# Side-chain choices in a minibinder against a transposase

The target was a transposase, or possibly a single domain of one.

Target sequence: MKRLIIHGDPGIRKGAIIEHDGEELVCFGINRNGEWHGPEEVQLWCIVGADAEYEDFEHQNYIPHFLDVERVDAEAIDVVRPQGDLAV

The binder was a largely helical minibinder of 68 residues.

Starting sequence: GPPPRLSLEEAVEIMRREYRGDPQVQRILEELRDIEDREERYDSLQFLYNNSDQPNTRRLAKFILERL

The site on the target combined a strand surface, including Gly29 to Asn33, Trp45 and Ile47, with a stretch of helices and loops from Tyr54 to Phe66. All structures and binding outcomes here were computed predictions, not measurements.

## Trial 1: Positions 31 and 40

Binding was examined for glutamate 31 to phenylalanine with glutamate 40 to threonine, and the prediction was a loss relative to the start. Glu31 had rested against target Phe66, while Glu40 had formed a salt bridge with target Arg3 and a hydrogen bond with His65. The variant could not be placed reliably, so the missing salt bridge was only a plausible cause.

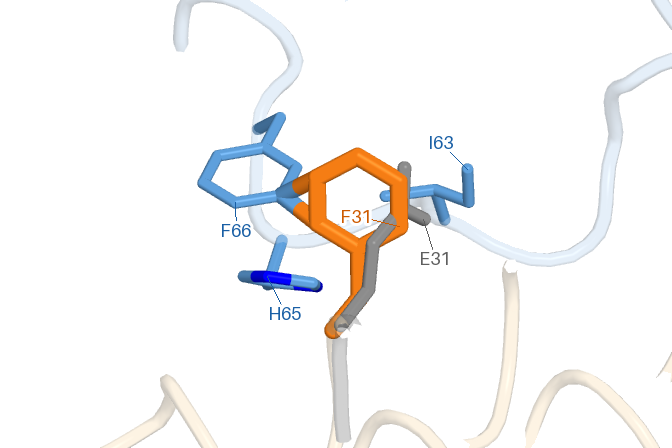
Glutamate 31 (gray) to phenylalanine (orange), with target Ile63, His65 and Phe66 (blue). Each close-up shows one of several predicted models, with close polar atoms joined by dashes; the description keeps to bonds found in a majority of the models.

## Trial 2: Positions 27 and 47

Versus the start, the variant with arginine 27 to threonine and phenylalanine 47 to leucine was predicted to be the weaker binder. Arg27 had hydrogen-bonded to the backbone of target Gln60, and Phe47 had filled a largely hydrophobic patch including target Ile47, Phe57 and Pro64. Either smaller replacement might have fallen short, but no dependable complex emerged.

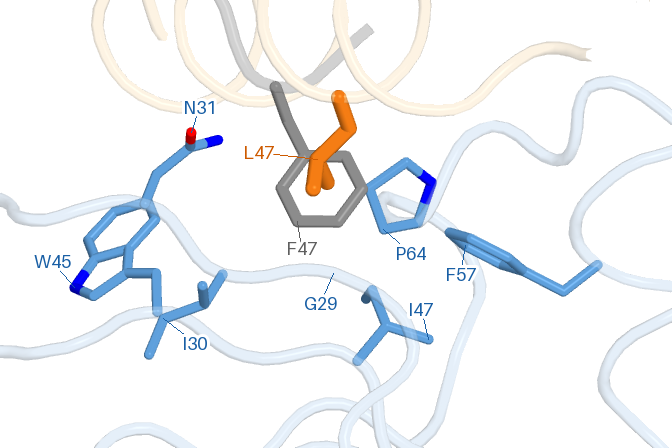
Phenylalanine 47 to leucine, with target Ile47, Phe57 and Pro64.

## Trial 3: Positions 24 and 54

What glutamine 24 to histidine and glutamine 54 to aspartate did to predicted binding was weaken it. Both glutamines had hydrogen-bonded to target Asn61 and nearby backbone. The new geometry was uncertain, though aspartate may have been repelled by target Glu58.

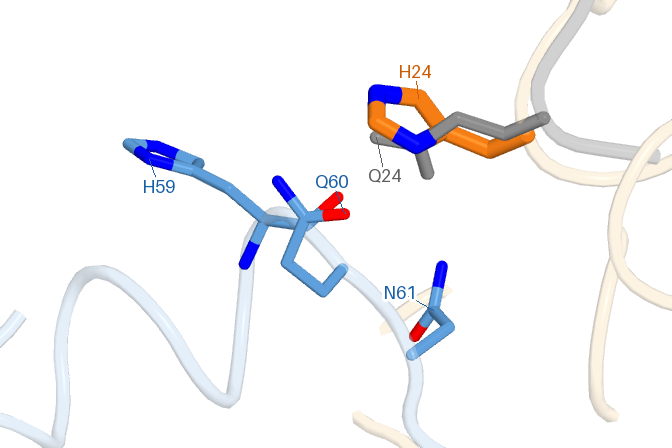
Glutamine 24 to histidine, with target His59, Gln60 and Asn61.

## Trial 4: Positions 34 and 53

The verdict on aspartate 34 to glutamate with aspartate 53 to phenylalanine was greatly improved predicted binding. Position 34 only grazed target Phe66 in either form. Asp53, in a binder loop, had formed a salt bridge with target Lys14 but also lay near the negative Glu58. Phe53 instead nestled against target Tyr54, Phe57 and Glu58. Relief of charge repulsion, perhaps helped by aromatic packing, was a likely explanation, although neither mutation was tested alone. Both were carried forward.

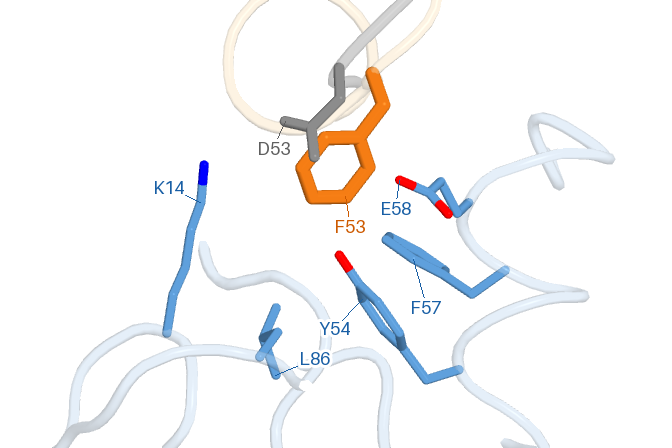
Aspartate 53 to phenylalanine, with target Lys14, Tyr54, Phe57 and Glu58.

## Trial 5: Positions 1 and 31

Had glycine 1 to methionine and glutamate 31 to methionine been adopted, the target would have been held more weakly, by prediction. Position 1 made no lasting contact, and Met31 covered target Ile63 and Phe66 as glutamate had. Binder Arg27 lost its hydrogen bond, but other contacts appeared, leaving the loss without a clear explanation.

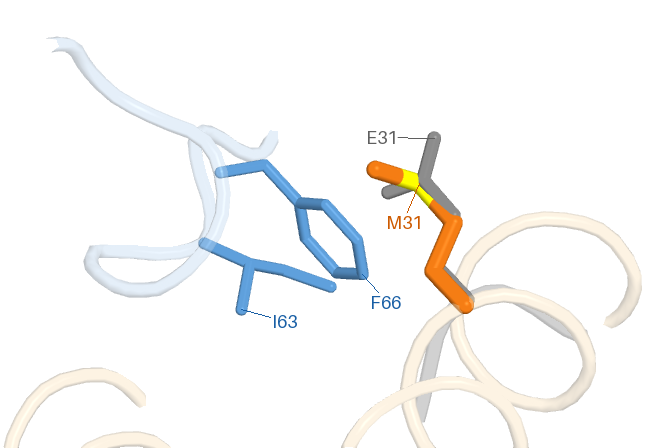
Glutamate 31 to methionine, with target Ile63 and Phe66.

## Trial 6: Positions 40 and 46

The variant with glutamate 40 to valine and glutamine 46 to leucine was expected to bind far less tightly than the best design so far. Position 46 stayed marginal. Val40 touched target His65 but gave up the hydrogen bond to it, the Arg3 salt bridge and the Trp45 contact, suggesting that this spot suited a long, acidic side chain.

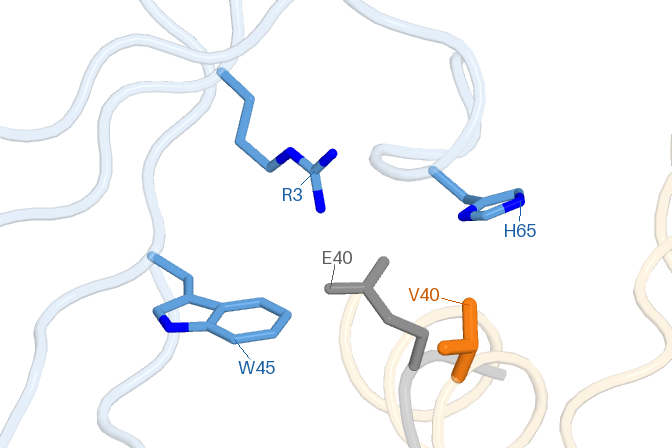
Glutamate 40 to valine, with target Arg3, Trp45 and His65.

## Trial 7: Position 43

For aspartate 43 to glycine, the computed result was a gain in binding over the best design so far. Asp43, in helix 3, had pressed against target Asn33 and Trp45, which glycine hardly reached. Neighbouring binder Ser44 gained a hydrogen bond to the backbone of target His65. Glycine usually destabilizes helices, but removing a carboxylate that lacked a charged partner may have let this one settle better. The mutation was kept.

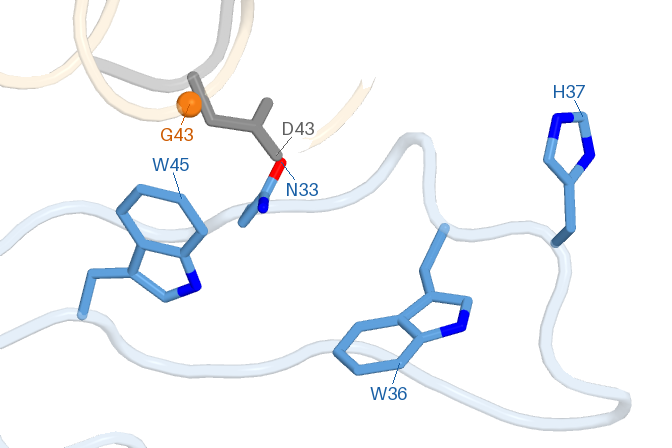
Aspartate 43 to glycine, with target Asn33 and Trp45.

## Trial 8: Positions 35 and 53

Versus the best design so far, isoleucine 35 to phenylalanine with phenylalanine 53 to leucine gave a much weaker predicted binder. Ile35 had leaned on target His65 and Phe66, and Phe53 on the patch around target Phe57. Crowding at 35 or a poorer fit at 53 was possible, but there was no trustworthy structure to distinguish them.

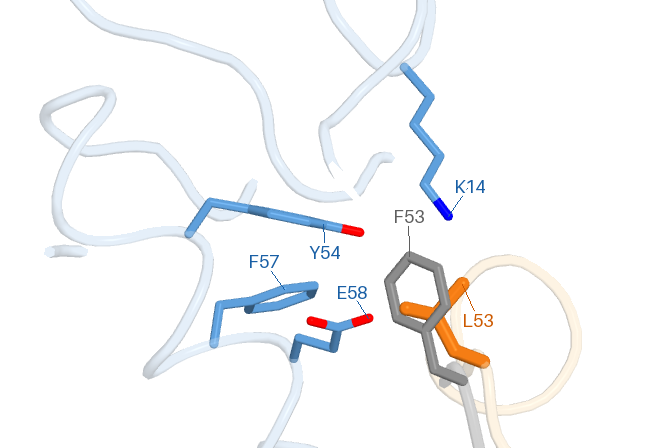
Phenylalanine 53 to leucine, with target Tyr54, Phe57 and Glu58.

## Trial 9: Positions 27 and 52

Arginine 27 to asparagine and serine 52 to asparagine together weakened predicted binding sharply. Arg27 had by then only brushed the target, whereas Ser52 had hydrogen-bonded to target Asn61. A larger residue may not have fitted that loop position, though the variant's placement was unresolved.

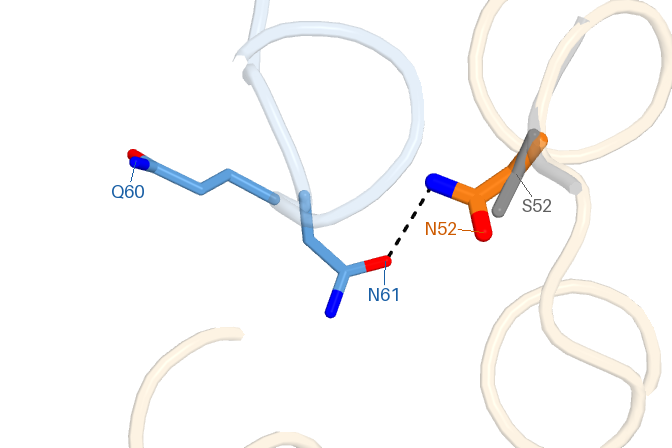
Serine 52 to asparagine, with target Gln60 and Asn61.

## Trial 10: Positions 50 and 54

The verdict on asparagine 50 to tyrosine with glutamine 54 to arginine was essentially unchanged predicted binding. Tyr50 traded a hydrogen bond to target Asn31 for one to Glu35, and lay against Asn31 and Trp36. Arg54 touched target Asn61 but lost the bond to the Glu58 backbone. Gains and losses apparently balanced, and neither mutation was kept.

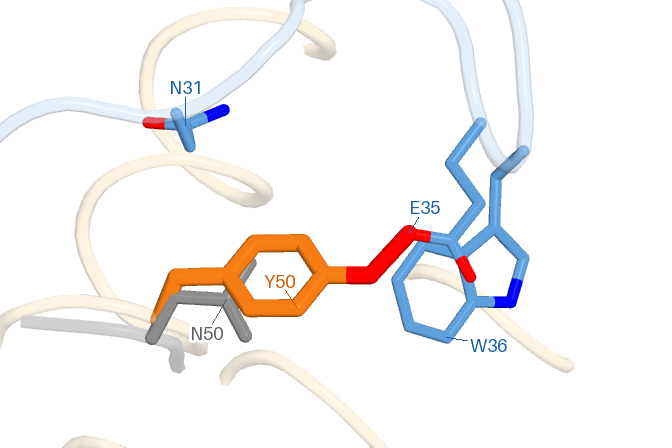
Asparagine 50 to tyrosine, with target Asn31, Glu35 and Trp36.

## Trial 11: Position 44

With serine 44 to methionine, the target was predicted to be held far more weakly. The serine hydroxyl had bonded to the backbone of target His65. Methionine lacked that group and probably needed more room, although no reliable complex was available to confirm this.

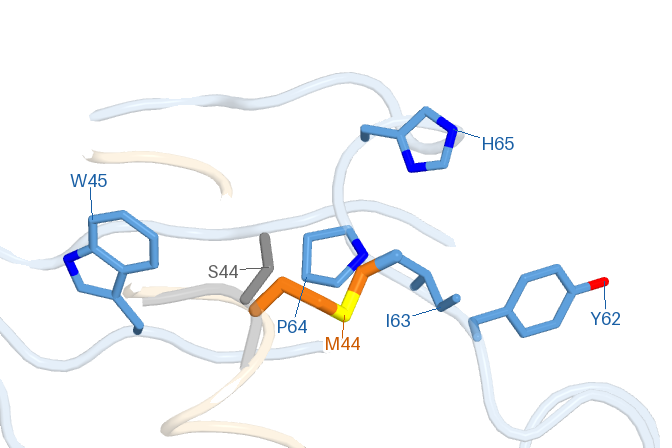
Serine 44 to methionine, with target Trp45, Pro64 and His65.

## Trial 12: Positions 34 and 51

The variant with glutamate 34 to asparagine and asparagine 51 to histidine was expected to bind about as well as the best design so far. Position 34 remained peripheral. His51 preserved the contact with target Gly29 and the hydrogen bond to the Ile30 backbone, and its added bond to Asn31 brought no evident benefit. The pair was set aside.

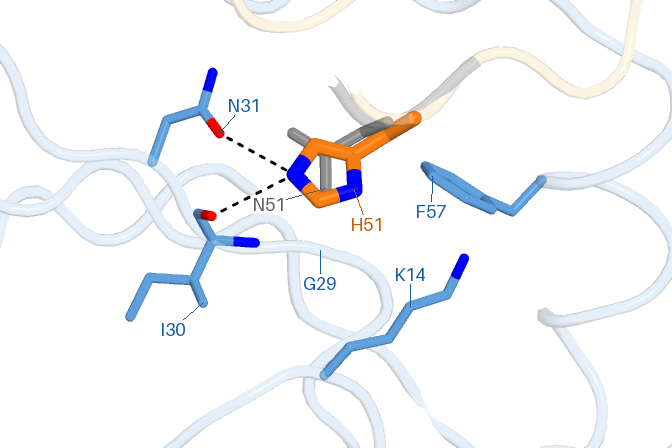
Asparagine 51 to histidine, with target Gly29, Ile30 and Asn31.

## Trial 13: Positions 39 and 57

Binding was examined for glutamate 39 to histidine with threonine 57 to valine, and the prediction was a gain. Glu39 had engaged target His37, whereas His39 hydrogen-bonded to target Asn33 and Gln43. Val57, in helix 4, lost a hydrogen bond to target Asn61 but stayed against it, now joined by binder Leu48. The new bonds to the strands may have helped, but the mutations were not separated. Both were carried forward.

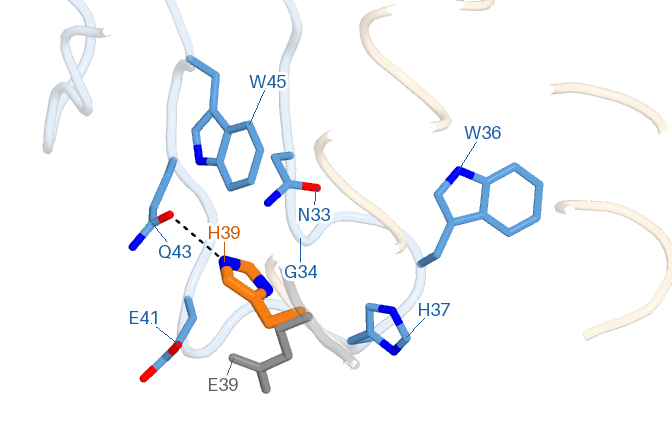
Glutamate 39 to histidine, with target Asn33, His37 and Gln43.

## Trial 14: Positions 47 and 51

Versus the best design so far, phenylalanine 47 to tryptophan with asparagine 51 to arginine gave a far weaker predicted binder. Both original residues had sat against target Gly29 and Ile30. The larger replacements may have overcrowded that surface, though their arrangement remained uncertain.

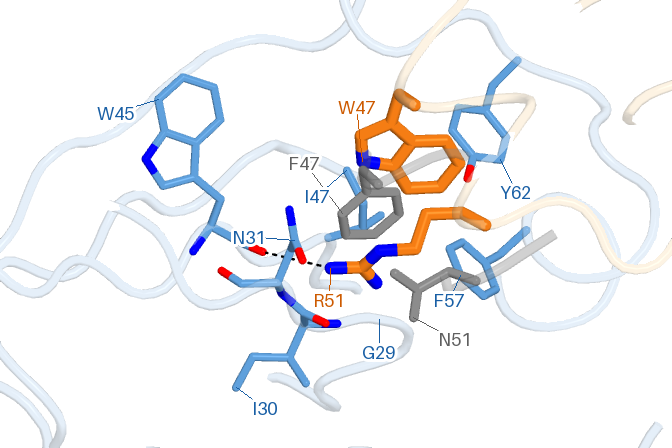
Phenylalanine 47 to tryptophan and asparagine 51 to arginine, with target Gly29, Ile30 and Phe57.

## Trial 15: Position 47

What phenylalanine 47 to leucine alone did to predicted binding was weaken it greatly. Phe47 had spanned target Gly29, Ile30, Ile47, Phe57 and Pro64, and the variant found no convincing fit. Hydrophobicity alone was apparently insufficient, and the patch seemed to need the ring's reach and flat shape.

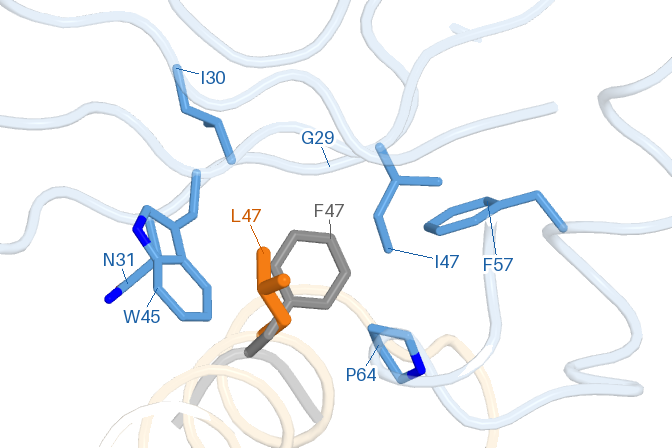
Phenylalanine 47 to leucine, with target Gly29, Ile30, Ile47, Phe57 and Pro64.

## Trial 16: Positions 53 and 57

The verdict on phenylalanine 53 to lysine with valine 57 to threonine was roughly unchanged predicted binding. Lys53 lost the aromatic contacts and approached the like-charged target Lys14, but still lay against Glu58. Thr57 regained its hydrogen bond to target Asn61. Unless the two mutations offset each other, avoiding negative charge at 53 seemed to matter more than having a ring. Neither was kept.

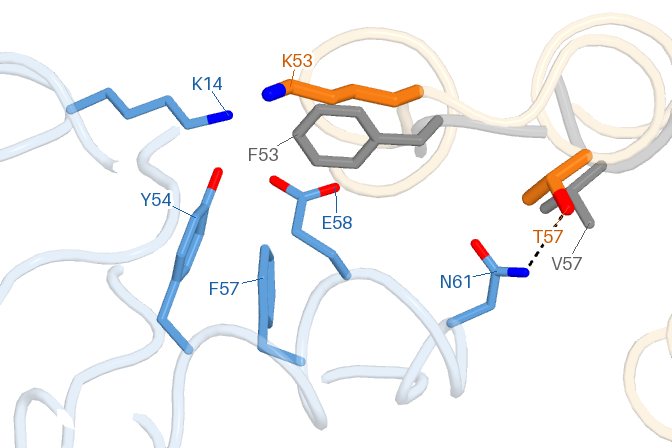
Phenylalanine 53 to lysine and valine 57 to threonine, with target Lys14, Glu58 and Asn61.

## Trial 17: Positions 28 and 32

With isoleucine 28 to tyrosine and leucine 32 to phenylalanine, the target was expected to be held much more weakly. These helix 2 residues had rested on target Asn61 and Ile63, respectively. Aromatic rings may have been too bulky there, but the variant could not be positioned with confidence.

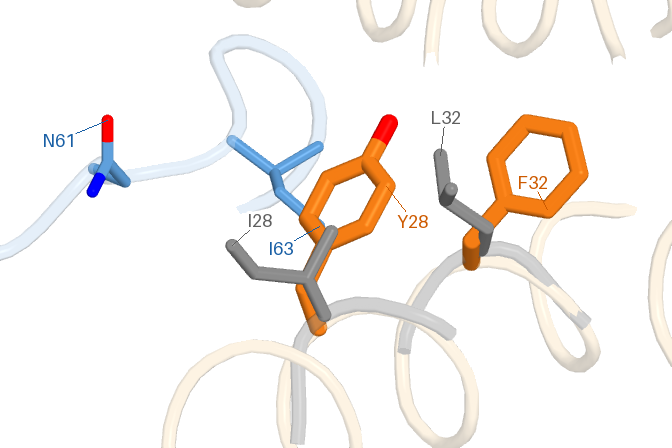
Isoleucine 28 to tyrosine and leucine 32 to phenylalanine, laid onto the earlier design's pose, with target Asn61 and Ile63.

## The resulting design

The best design overall came from trial 13 and was predicted to bind far better than the start, with a confidently modelled interface. It carried aspartate 34 to glutamate, glutamate 39 to histidine, aspartate 43 to glycine, aspartate 53 to phenylalanine and threonine 57 to valine.

Final sequence: GPPPRLSLEEAVEIMRREYRGDPQVQRILEELREIEDRHERYGSLQFLYNNSFQPNVRRLAKFILERL

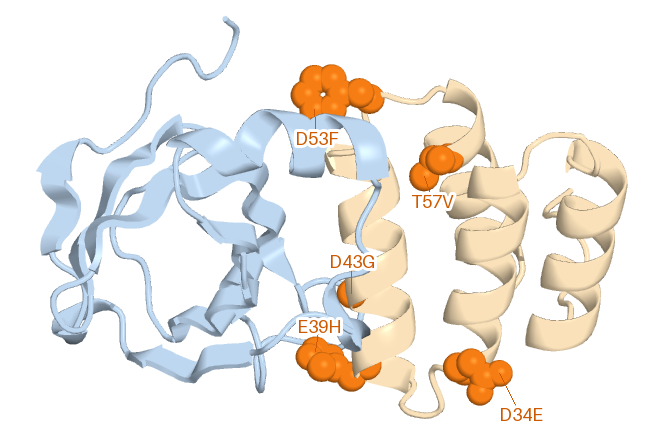
The final complex, with the target pale blue, the binder pale orange and side chains differing from the start as orange spheres.

## What the target wanted from a binder

The clearest evidence came from single mutations in helix 3. The predictions favored phenylalanine at 47 on the hydrophobic patch, a small hydrogen-bonding serine at 44 beside the target backbone, and glycine over aspartate at 43.

Paired mutations gave more tentative support to glutamate at 40 facing target Arg3, histidine at 39 reaching the strands, and a non-acidic residue at 53 beside target Glu58. They also favored keeping the binder's polar Gln24, Ser52 and Gln54 around target Asn61, with valine or threonine at 57, and aliphatic side chains at 28, 32 and 35. Positions 34, 50 and 51 tolerated some variation, and 54 accepted arginine.

The predictions argued against shrinking Phe47, removing the charge at 40, placing acids near target Glu58, and adding bulk where the binder already fitted closely, as at 44.